The surface we are looking at belongs to a LytTR family DNA-binding domain-containing protein from Bacillaceae. It is built mostly of strands, with a short loop, and mixes hydrophobic side chains with polar and charged ones. A nanobody covers it using its three binding loops, CDR1, CDR2 and CDR3.

Here is the target, which may be one domain of the full protein: MLKIEDIYFVYSQGAKVYFQTDENEYESKRKLYELEELLEKDFVRLNKSTLVNVSKISSMRMEKMGIMQILMDNDTTAHASRIYLKGLKKRLGIGRYT

And here is the starting nanobody: QVQLQESGGGLVQAGGSLRLSCAASGSITDISSMGWYRQAPGKLRELVAAISIRPRITYADSVKGRFTISRDNAKNTVYLQMNSLKAEDTAVYYCNAKIRLVGSRDDYWGQGTQVTVSS

Modelled complex:
Amino acid sequence: MLKIEDIYFVYSQGAKVYFQTDENEYESKRKLYELEELLEKDFVRLNKSTLVNVSKISSMRMEKMGIMQILMDNDTTAHASRIYLKGLKKRLGIGRYT
Amino acid sequence: QVQLQESGGGLVQAGGSLRLSCAASGSITDISSMGWYRQAPGKLRELVAAISIRPRITYADSVKGRFTISRDNAKNTVYLQMNSLKAEDTAVYYCNAKIRLVGSRDDYWGQGTQVTVSS
């Protein structure tokens, strides 16, 4: 069965929500905000449509317009929007990186 | 869309060297890795070397110590320096670029360049 440690992202696309692993995607019956609450120990919100597994983040880099590029340990890239950066940085304890 | 332009293939004697180049253009902002695969007739395409944006460098066991991959980020170009070439290295070499995003996995391939190693 799907394990939390295998999940890189939870994301919404269209009317559906998915768990993204290294090689596959699995549809969830839950809404994104419900999964955000259920998985709060392991995941943090990056933007309106995406939660990230904090244990799988390799690095972060500030991009133009206050958007943060999130690089995962499998070389997948995600982007955190400005309004979610404070929460992300607090969760990771790394708010001094640029 | 990503376009990949390969160059540098050719005929070389065993023990010799070649340098392959692959320039990426188009929608290149989200490229997460680039690399080289090769395919000999009747065989499956296999990874030769790859370099990611972390960076992580990976080599096939058969080329370690002989081949070196590098990237020039300003030119969006990867190079494969191939030294101590063997007949077994004869193949079509393909440049590959990978885009890996939330909800998206895309691979792009060049047209291939022939490397022929003669005894």

Residues are numbered sequentially along each chain, without an antibody numbering scheme. Every structure and every effect on binding you will meet is computed, and none is measured. All substitutions are in the nanobody, and each step is made on the best design so far and compared with it.

We begin with I53R/R100V/R105I. In CDR2, I53 rests on the target's L71. In CDR3, R100 lies against target T76 and pairs its backbone with T77, while R105 forms a salt bridge with E25 and contacts T21, D22 and E23. The modelled interaction gets much weaker, and no reliable binding arrangement emerges. A charge beside a leucine and the loss of a salt bridge are both plausible costs, but we cannot separate them.

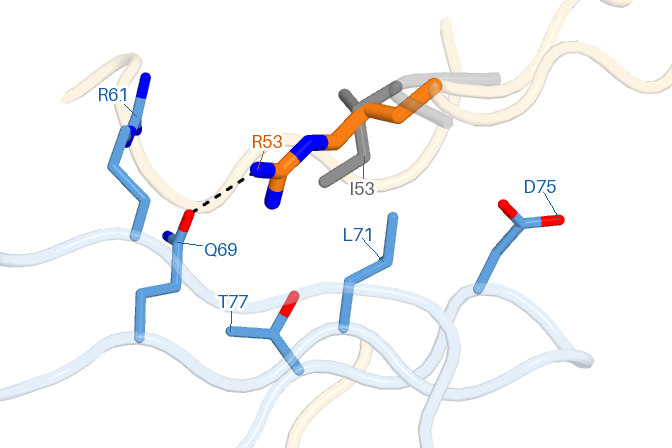
I53R near target L71 and D75, with the old side chain gray, the new one orange and the target's residues blue. Here and below, any dashes link polar atoms that lie close in one sampled model; the text follows the consensus of the predictions, so the two can differ.

Step two, again from the start, is I53P/R56H/L101P. Besides the contact of I53 with target L71, this involves R56, which hydrogen-bonds to the backbone of D73, and L101, which touches T77 and bonds through its backbone to Q20. The set is predicted to destabilize the complex greatly, leaving the nanobody's position uncertain. Proline restricts the backbone and has no amide hydrogen to donate, so either loop may be distorted.

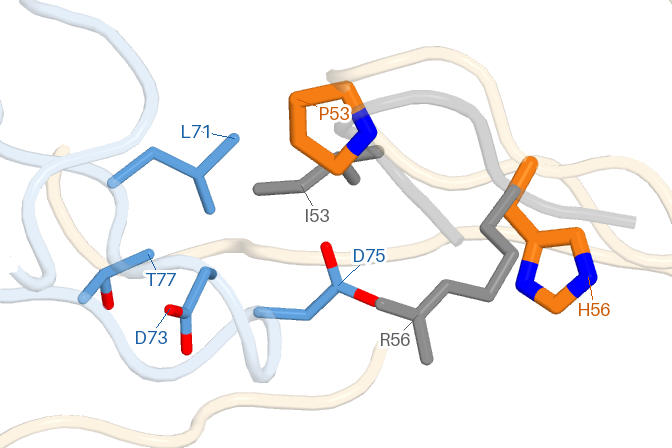
I53P and R56H with target L71, D73, D75 and T77.

Step three is P55G/L101G/S104R. P55 in CDR2 and S104 in CDR3 have no lasting contact with the target, while L101 meets Q20 and T77. The modelled interaction gets stronger, and all three substitutions are carried forward. G101 keeps the bond to Q20 without resting on T77, and G55 and R104 make no lasting contact. R105 loses its bond to T21, but the nanobody's T29 and D30, in CDR1, now hydrogen-bond to target Q69, even though D30 comes near the like-charged E63. Perhaps the glycines let the loops settle differently and bring CDR1 in.

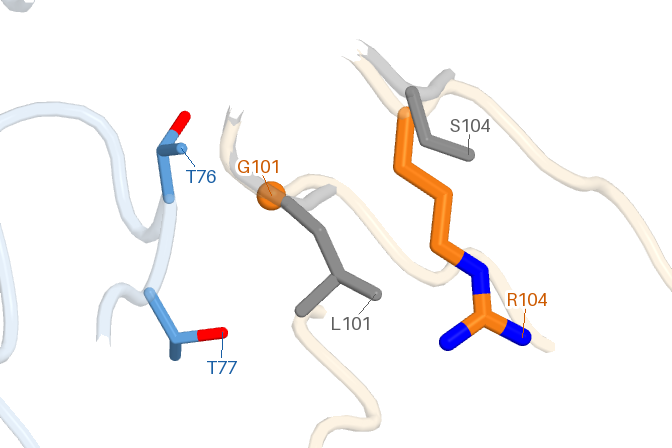
L101G and S104R with target T76 and T77.

Next comes S52T/I53V/R105K. In CDR2, S52 hydrogen-bonds to the target's D75, and I53 now touches both L71 and D75. R105 still reaches D22, E23 and E25. This combination is predicted to stabilize the complex, and it becomes the best design so far. T52 and V53 preserve their predecessors' contacts, while K105 lets go of the target, so the E25 salt bridge appears dispensable here. The contacts do not explain the gain.

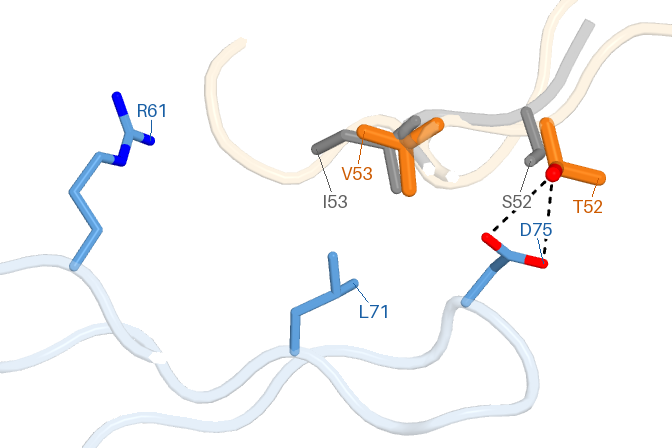
I53V and S52T with target R61, L71 and D75.

Step five brings R54S/G101A/G103S. R54, in CDR2, lies across target S58, L71, D73 and D75, hydrogen-bonding to all but the leucine. Both CDR3 glycines bond through their backbones to Q20. The modelled interaction gets far weaker. S54 only grazes L71, and A101 loses the Q20 bond, although S103 keeps its own and touches Y11, and V102 pairs with the backbone of T77. Serine is probably too short to replace the arginine's network.

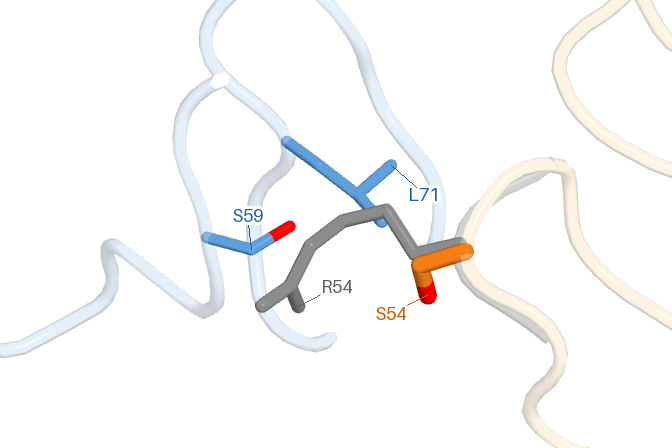
R54S with target S59 and L71, the old binder superimposed on the new pose.

Now consider D30L/V53K/R54K. D30 hydrogen-bonds to the target's Q69 and H79 near E63, V53 sits on L71 and D75, and R54 spans S58 to D75. These changes are predicted to destabilize the complex severely. L30 loses touch with the target, T29 loses its Q69 bond, K53 merely brushes Q69 and T77, and K54 keeps only L71. Any relief from repulsion by E63 seems outweighed by the lost hydrogen bonds.

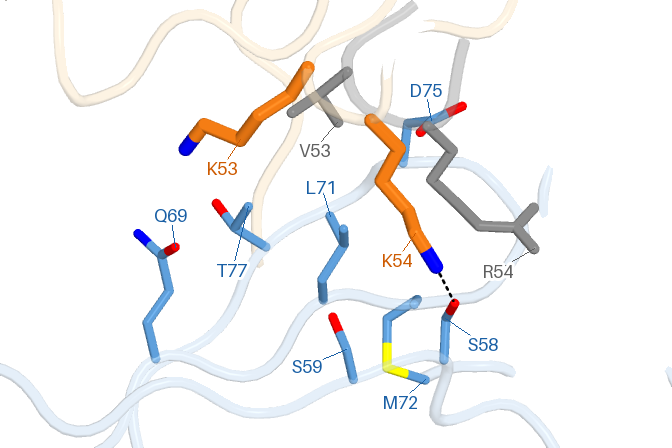
R54K and V53K with target S58, Q69, L71 and D75.

In step seven, T29I/R54T/G103A, we alter the backbone contacts of T29 with target Q69 and of G103 with Q20, along with the arginine around D73 and D75. The modelled interaction weakens sharply. T54 touches L71 and bonds to D75 but misses S58 and D73. A103 keeps Q20 and adds Y11, while both I29 and D30 lose their bonds to Q69. Thinner contact in both CDR1 and CDR2 is the likely cost.

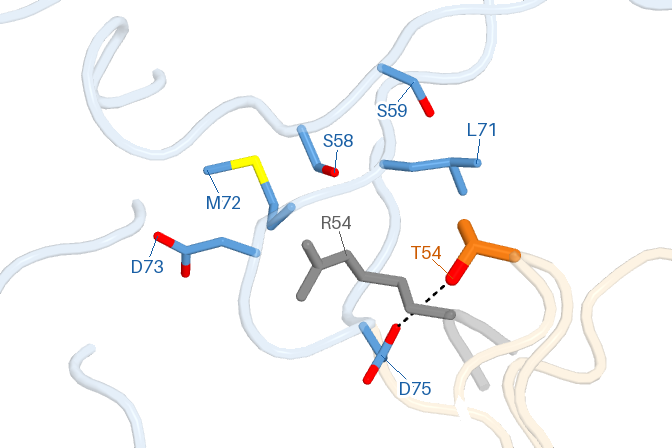
R54T with target S58, L71, D73 and D75.

Step eight is V53Q/R54K/G101L, replacing the CDR2 pair that covers target L71 and D75 and the glycine bonded to Q20. A large destabilization is predicted. Q53 hardly reaches T77, and K54 holds S58 and L71 but neither aspartate. L101 keeps Q20 and regains T77, while CDR1 loses its bonds to Q69. Lysine preserves the charge, but probably cannot match the spread of hydrogen bonds from arginine's flat guanidinium group.

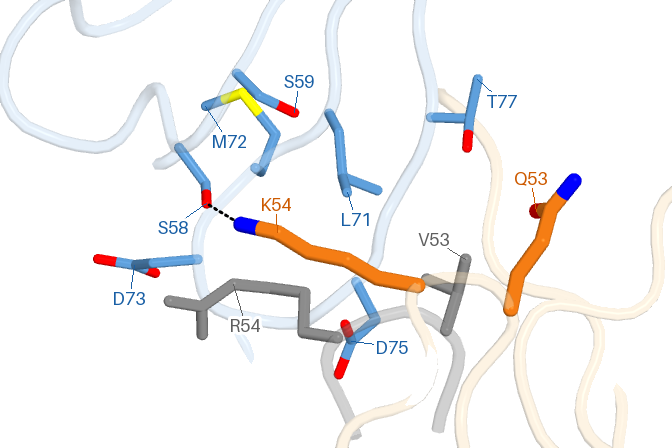
R54K and V53Q with target S58, L71, D73, D75 and T77.

Then we have T29D/G101K/V102P. T29 and G101 bond through their backbones to target Q69 and Q20, and V102 nestles among F9, Y11, T50 and A78. The modelled interaction becomes much weaker. P102 occupies the same patch, K101 turns to T77 and H79, G103 gains a bond to Q13, and R54 forms a salt bridge with D75. However, D29 scarcely touches Q69, and D30 loses both Q69 and H79. An extra negative charge near E63, or lysine competing for H79, may dislodge CDR1.

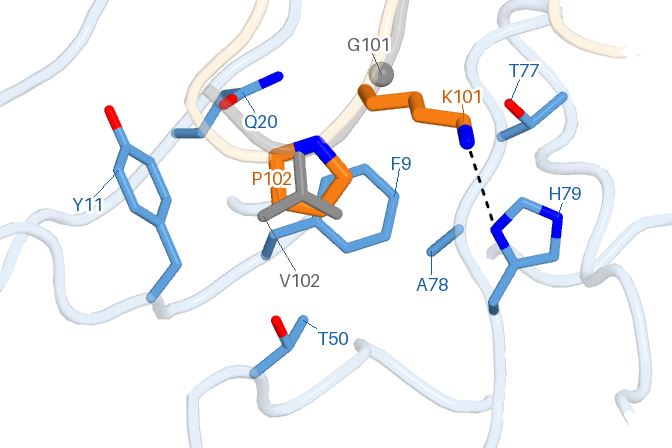
V102P and G101K with target F9, Y11, Q20, T77 and H79.

Step ten is V53I/R100S/G103F, where V53 contacts target L71 and D75, R100 runs along T76 and T77, and G103 bonds to Q20. It is predicted to destabilize the complex heavily, and no dependable placement is found. Isoleucine fitted at 53 earlier, so suspicion falls more on the shortened side chain at 100 or the bulky ring at 103.

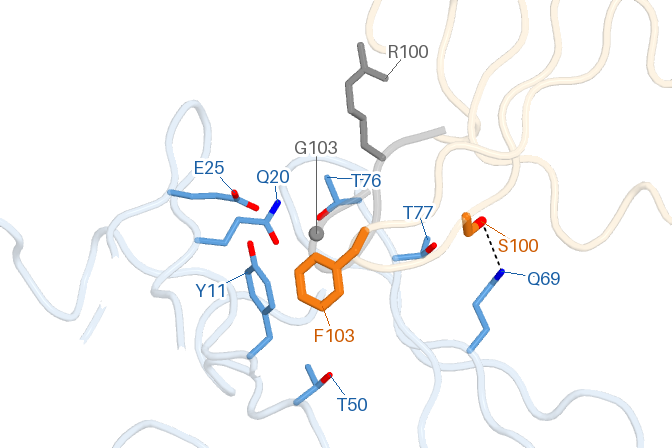
G103F and R100S with target Y11, Q20, T76 and T77.

With D30S/R54S/R100N, we change the partners of target Q69 and H79, of the S58 to D75 region, and of T76 and T77. The modelled interaction gets far weaker. S30 shifts to a backbone bond with T77, and S54 retains only a bond to D75, while the nanobody's S32 and V53 stop leaning on that aspartate. N100 keeps the backbone pairing with T77 but leaves T76. The shorter side chains seem unable to cover the same surface.

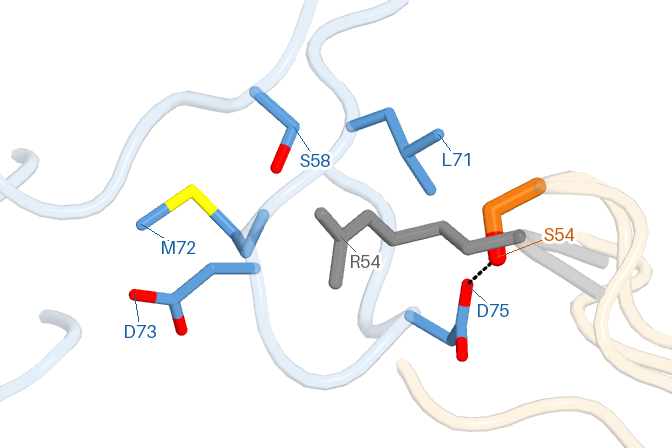
R54S with target S58, L71, D73 and D75.

Step twelve is R54K/R56M/G103K. R54 spreads over target S58, L71, D73 and D75, R56 in this design forms a salt bridge with D75, and G103 bonds to Q20. The complex is predicted to be strongly destabilized, with no trustworthy pose. Removing both arginines from beside the acidic residues may be responsible, though crowding at 103 could contribute.

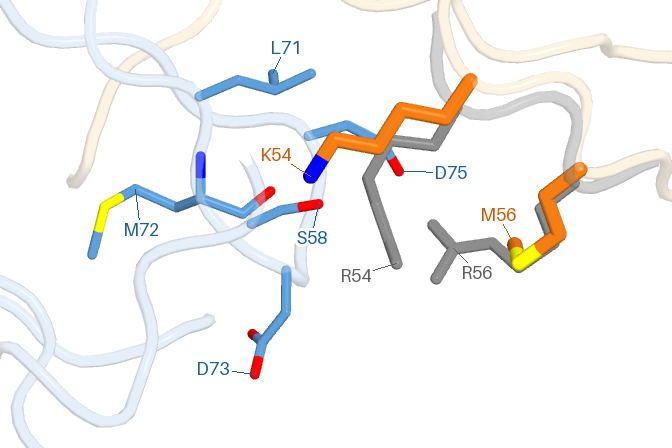
R54K and R56M with target S58, L71, D73 and D75, the variant superimposed on the earlier design's pose.

Next is V53I/G101L/V102P, at the contacts with target L71 and D75, with Q20, and with the F9 and Y11 patch, respectively. The modelled interaction gets weaker, though less drastically than in the previous step. I53 and P102 keep the old contacts, and G103 gains a bond to Q13. L101 exchanges Q20 for T77, while D30 loses Q69 and S32 loses its bond to the D75 backbone. The leucine may be shifting how the nanobody sits.

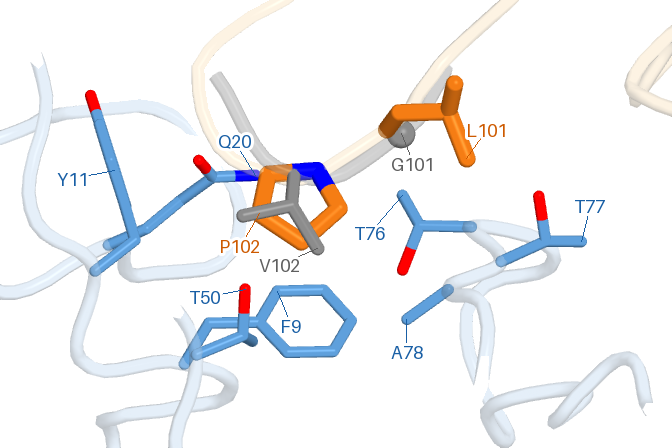
V102P and G101L with target F9, Y11, Q20 and T77.

Step fourteen, R54K/G101T/G103W, replaces the arginine beside target D73 and D75 and both glycines bonded to Q20. It is predicted to destabilize the complex greatly, and the nanobody cannot be placed with confidence. Branched and bulky side chains may obstruct the backbone's approach to Q20, but the lysine clouds that reading.

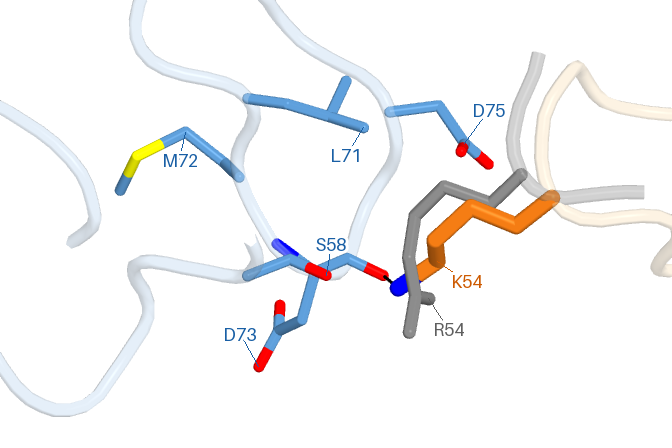
R54K with target S58, L71, M72, D73 and D75.

Now take I28T/T29S/V102P. I28 in CDR1 has no persistent contact, T29 bonds through its backbone to target Q69, and V102 sits against F9, Y11, T50 and A78. The modelled interaction gets stronger, and this becomes the best design so far. T28 stays clear of the target, and S29 and P102 reproduce the earlier contacts, so the contacts offer no explanation. Proline might stiffen the loop usefully, but it also appeared in two losing sets and cannot take the credit alone.

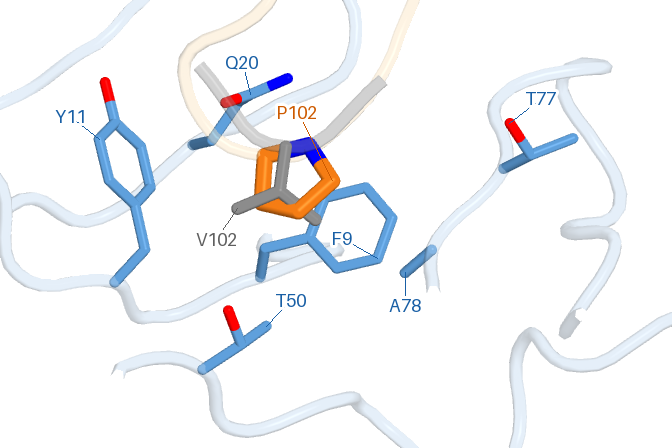
V102P with target F9, Y11, T50 and A78.

From that design we make S29F/V53I/G101L. S29 and G101 bond through their backbones to target Q69 and Q20, and V53 touches L71 and D75. The prediction is a much less stable complex. I53 keeps its contacts, but F29 moves to H79 and L101 to T77. D30 gives up Q69 and H79 for T77 and a salt bridge with R61. The larger side chains probably displace CDR1, and the new salt bridge does not compensate.

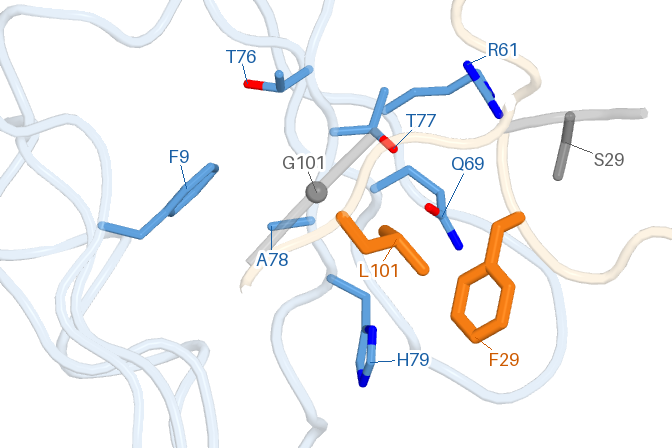
G101L and S29F with target R61, Q69, T77 and H79.

Step seventeen, T52S/G101L/P102V, restores three starting residues where the current ones meet target D75, Q20, and the F9 and Y11 patch. The modelled interaction weakens greatly. All three positions keep their contacts and L101 adds T77, while S32 loses its bond to the D75 backbone. So small a difference hardly explains so large an effect.

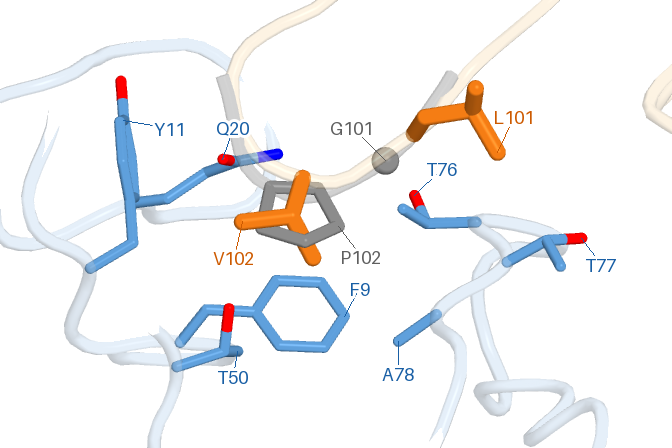
P102V and G101L with target F9, Y11, Q20 and T77.

Step eighteen is S29F/G101L/D106S. S29 bonds to target Q69 and G101 to Q20, while D106 in CDR3 has no regular partner on the target. This set is predicted to destabilize the complex severely. F29 keeps the Q69 bond and rests on E63, Q69 and H79, and S106 stays away. L101 trades Q20 for T77, D30 loses Q69, and S32 loses D75. Again, added bulk seems to disturb the surrounding hydrogen bonds.

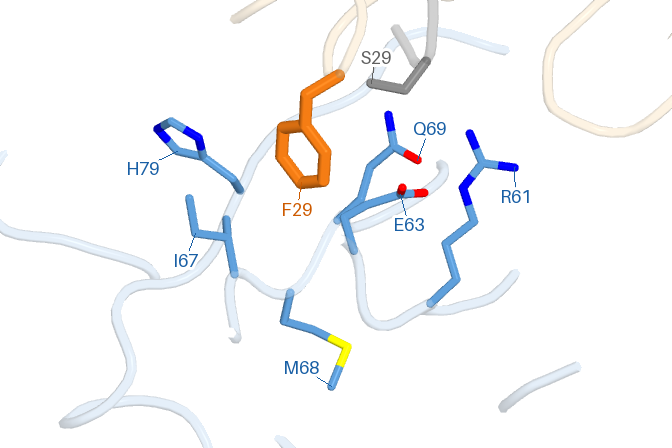
S29F with target R61, E63, Q69 and H79.

The best design overall is therefore the one from step fifteen, carrying I28T/T29S/S52T/I53V/P55G/L101G/V102P/S104R/R105K. Its interface is modelled with confidence, and its predicted interaction is far stronger than that of the starting nanobody.

Here is its sequence: QVQLQESGGGLVQAGGSLRLSCAASGSTSDISSMGWYRQAPGKLRELVAAITVRGRITYADSVKGRFTISRDNAKNTVYLQMNSLKAEDTAVYYCNAKIRGPGRKDDYWGQGTQVTVSS

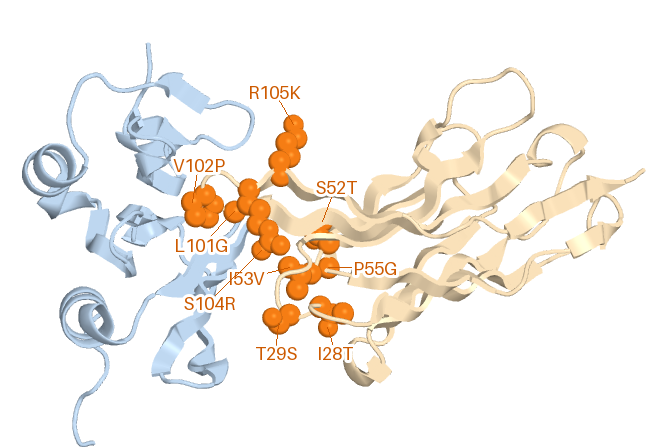
The whole final complex, target pale blue and binder pale orange, with side chains that differ from the start as orange spheres.

So what does this target want? Substitutions always came in groups, so preferences at single positions are inferences. Around target S58, L71, D73 and D75, the predictions favor arginine at nanobody position 54; every set replacing it, even with lysine, fared far worse. Beside it they favor threonine at 52 to hydrogen-bond to D75, supported by S32, and a compact hydrophobic valine at 53 against L71.

In CDR3, they favor R100 along target T76 and T77, glycines at 101 and 103 with their backbones bonded to Q20, and proline between them on the patch of F9, Y11, T50 and A78, where valine also fits. In CDR1, they favor a small polar residue at 29 and aspartate at 30 to engage Q69 and H79, despite the nearby E63.

What they suggest avoiding is a long polar or charged side chain at 53, shorter residues at 54 or 100, bulk or negative charge at 29, and side chains at 101 or 103. On this surface, the predictions favor preserving the hydrogen bonds of all three loops over adding larger residues for extra contact.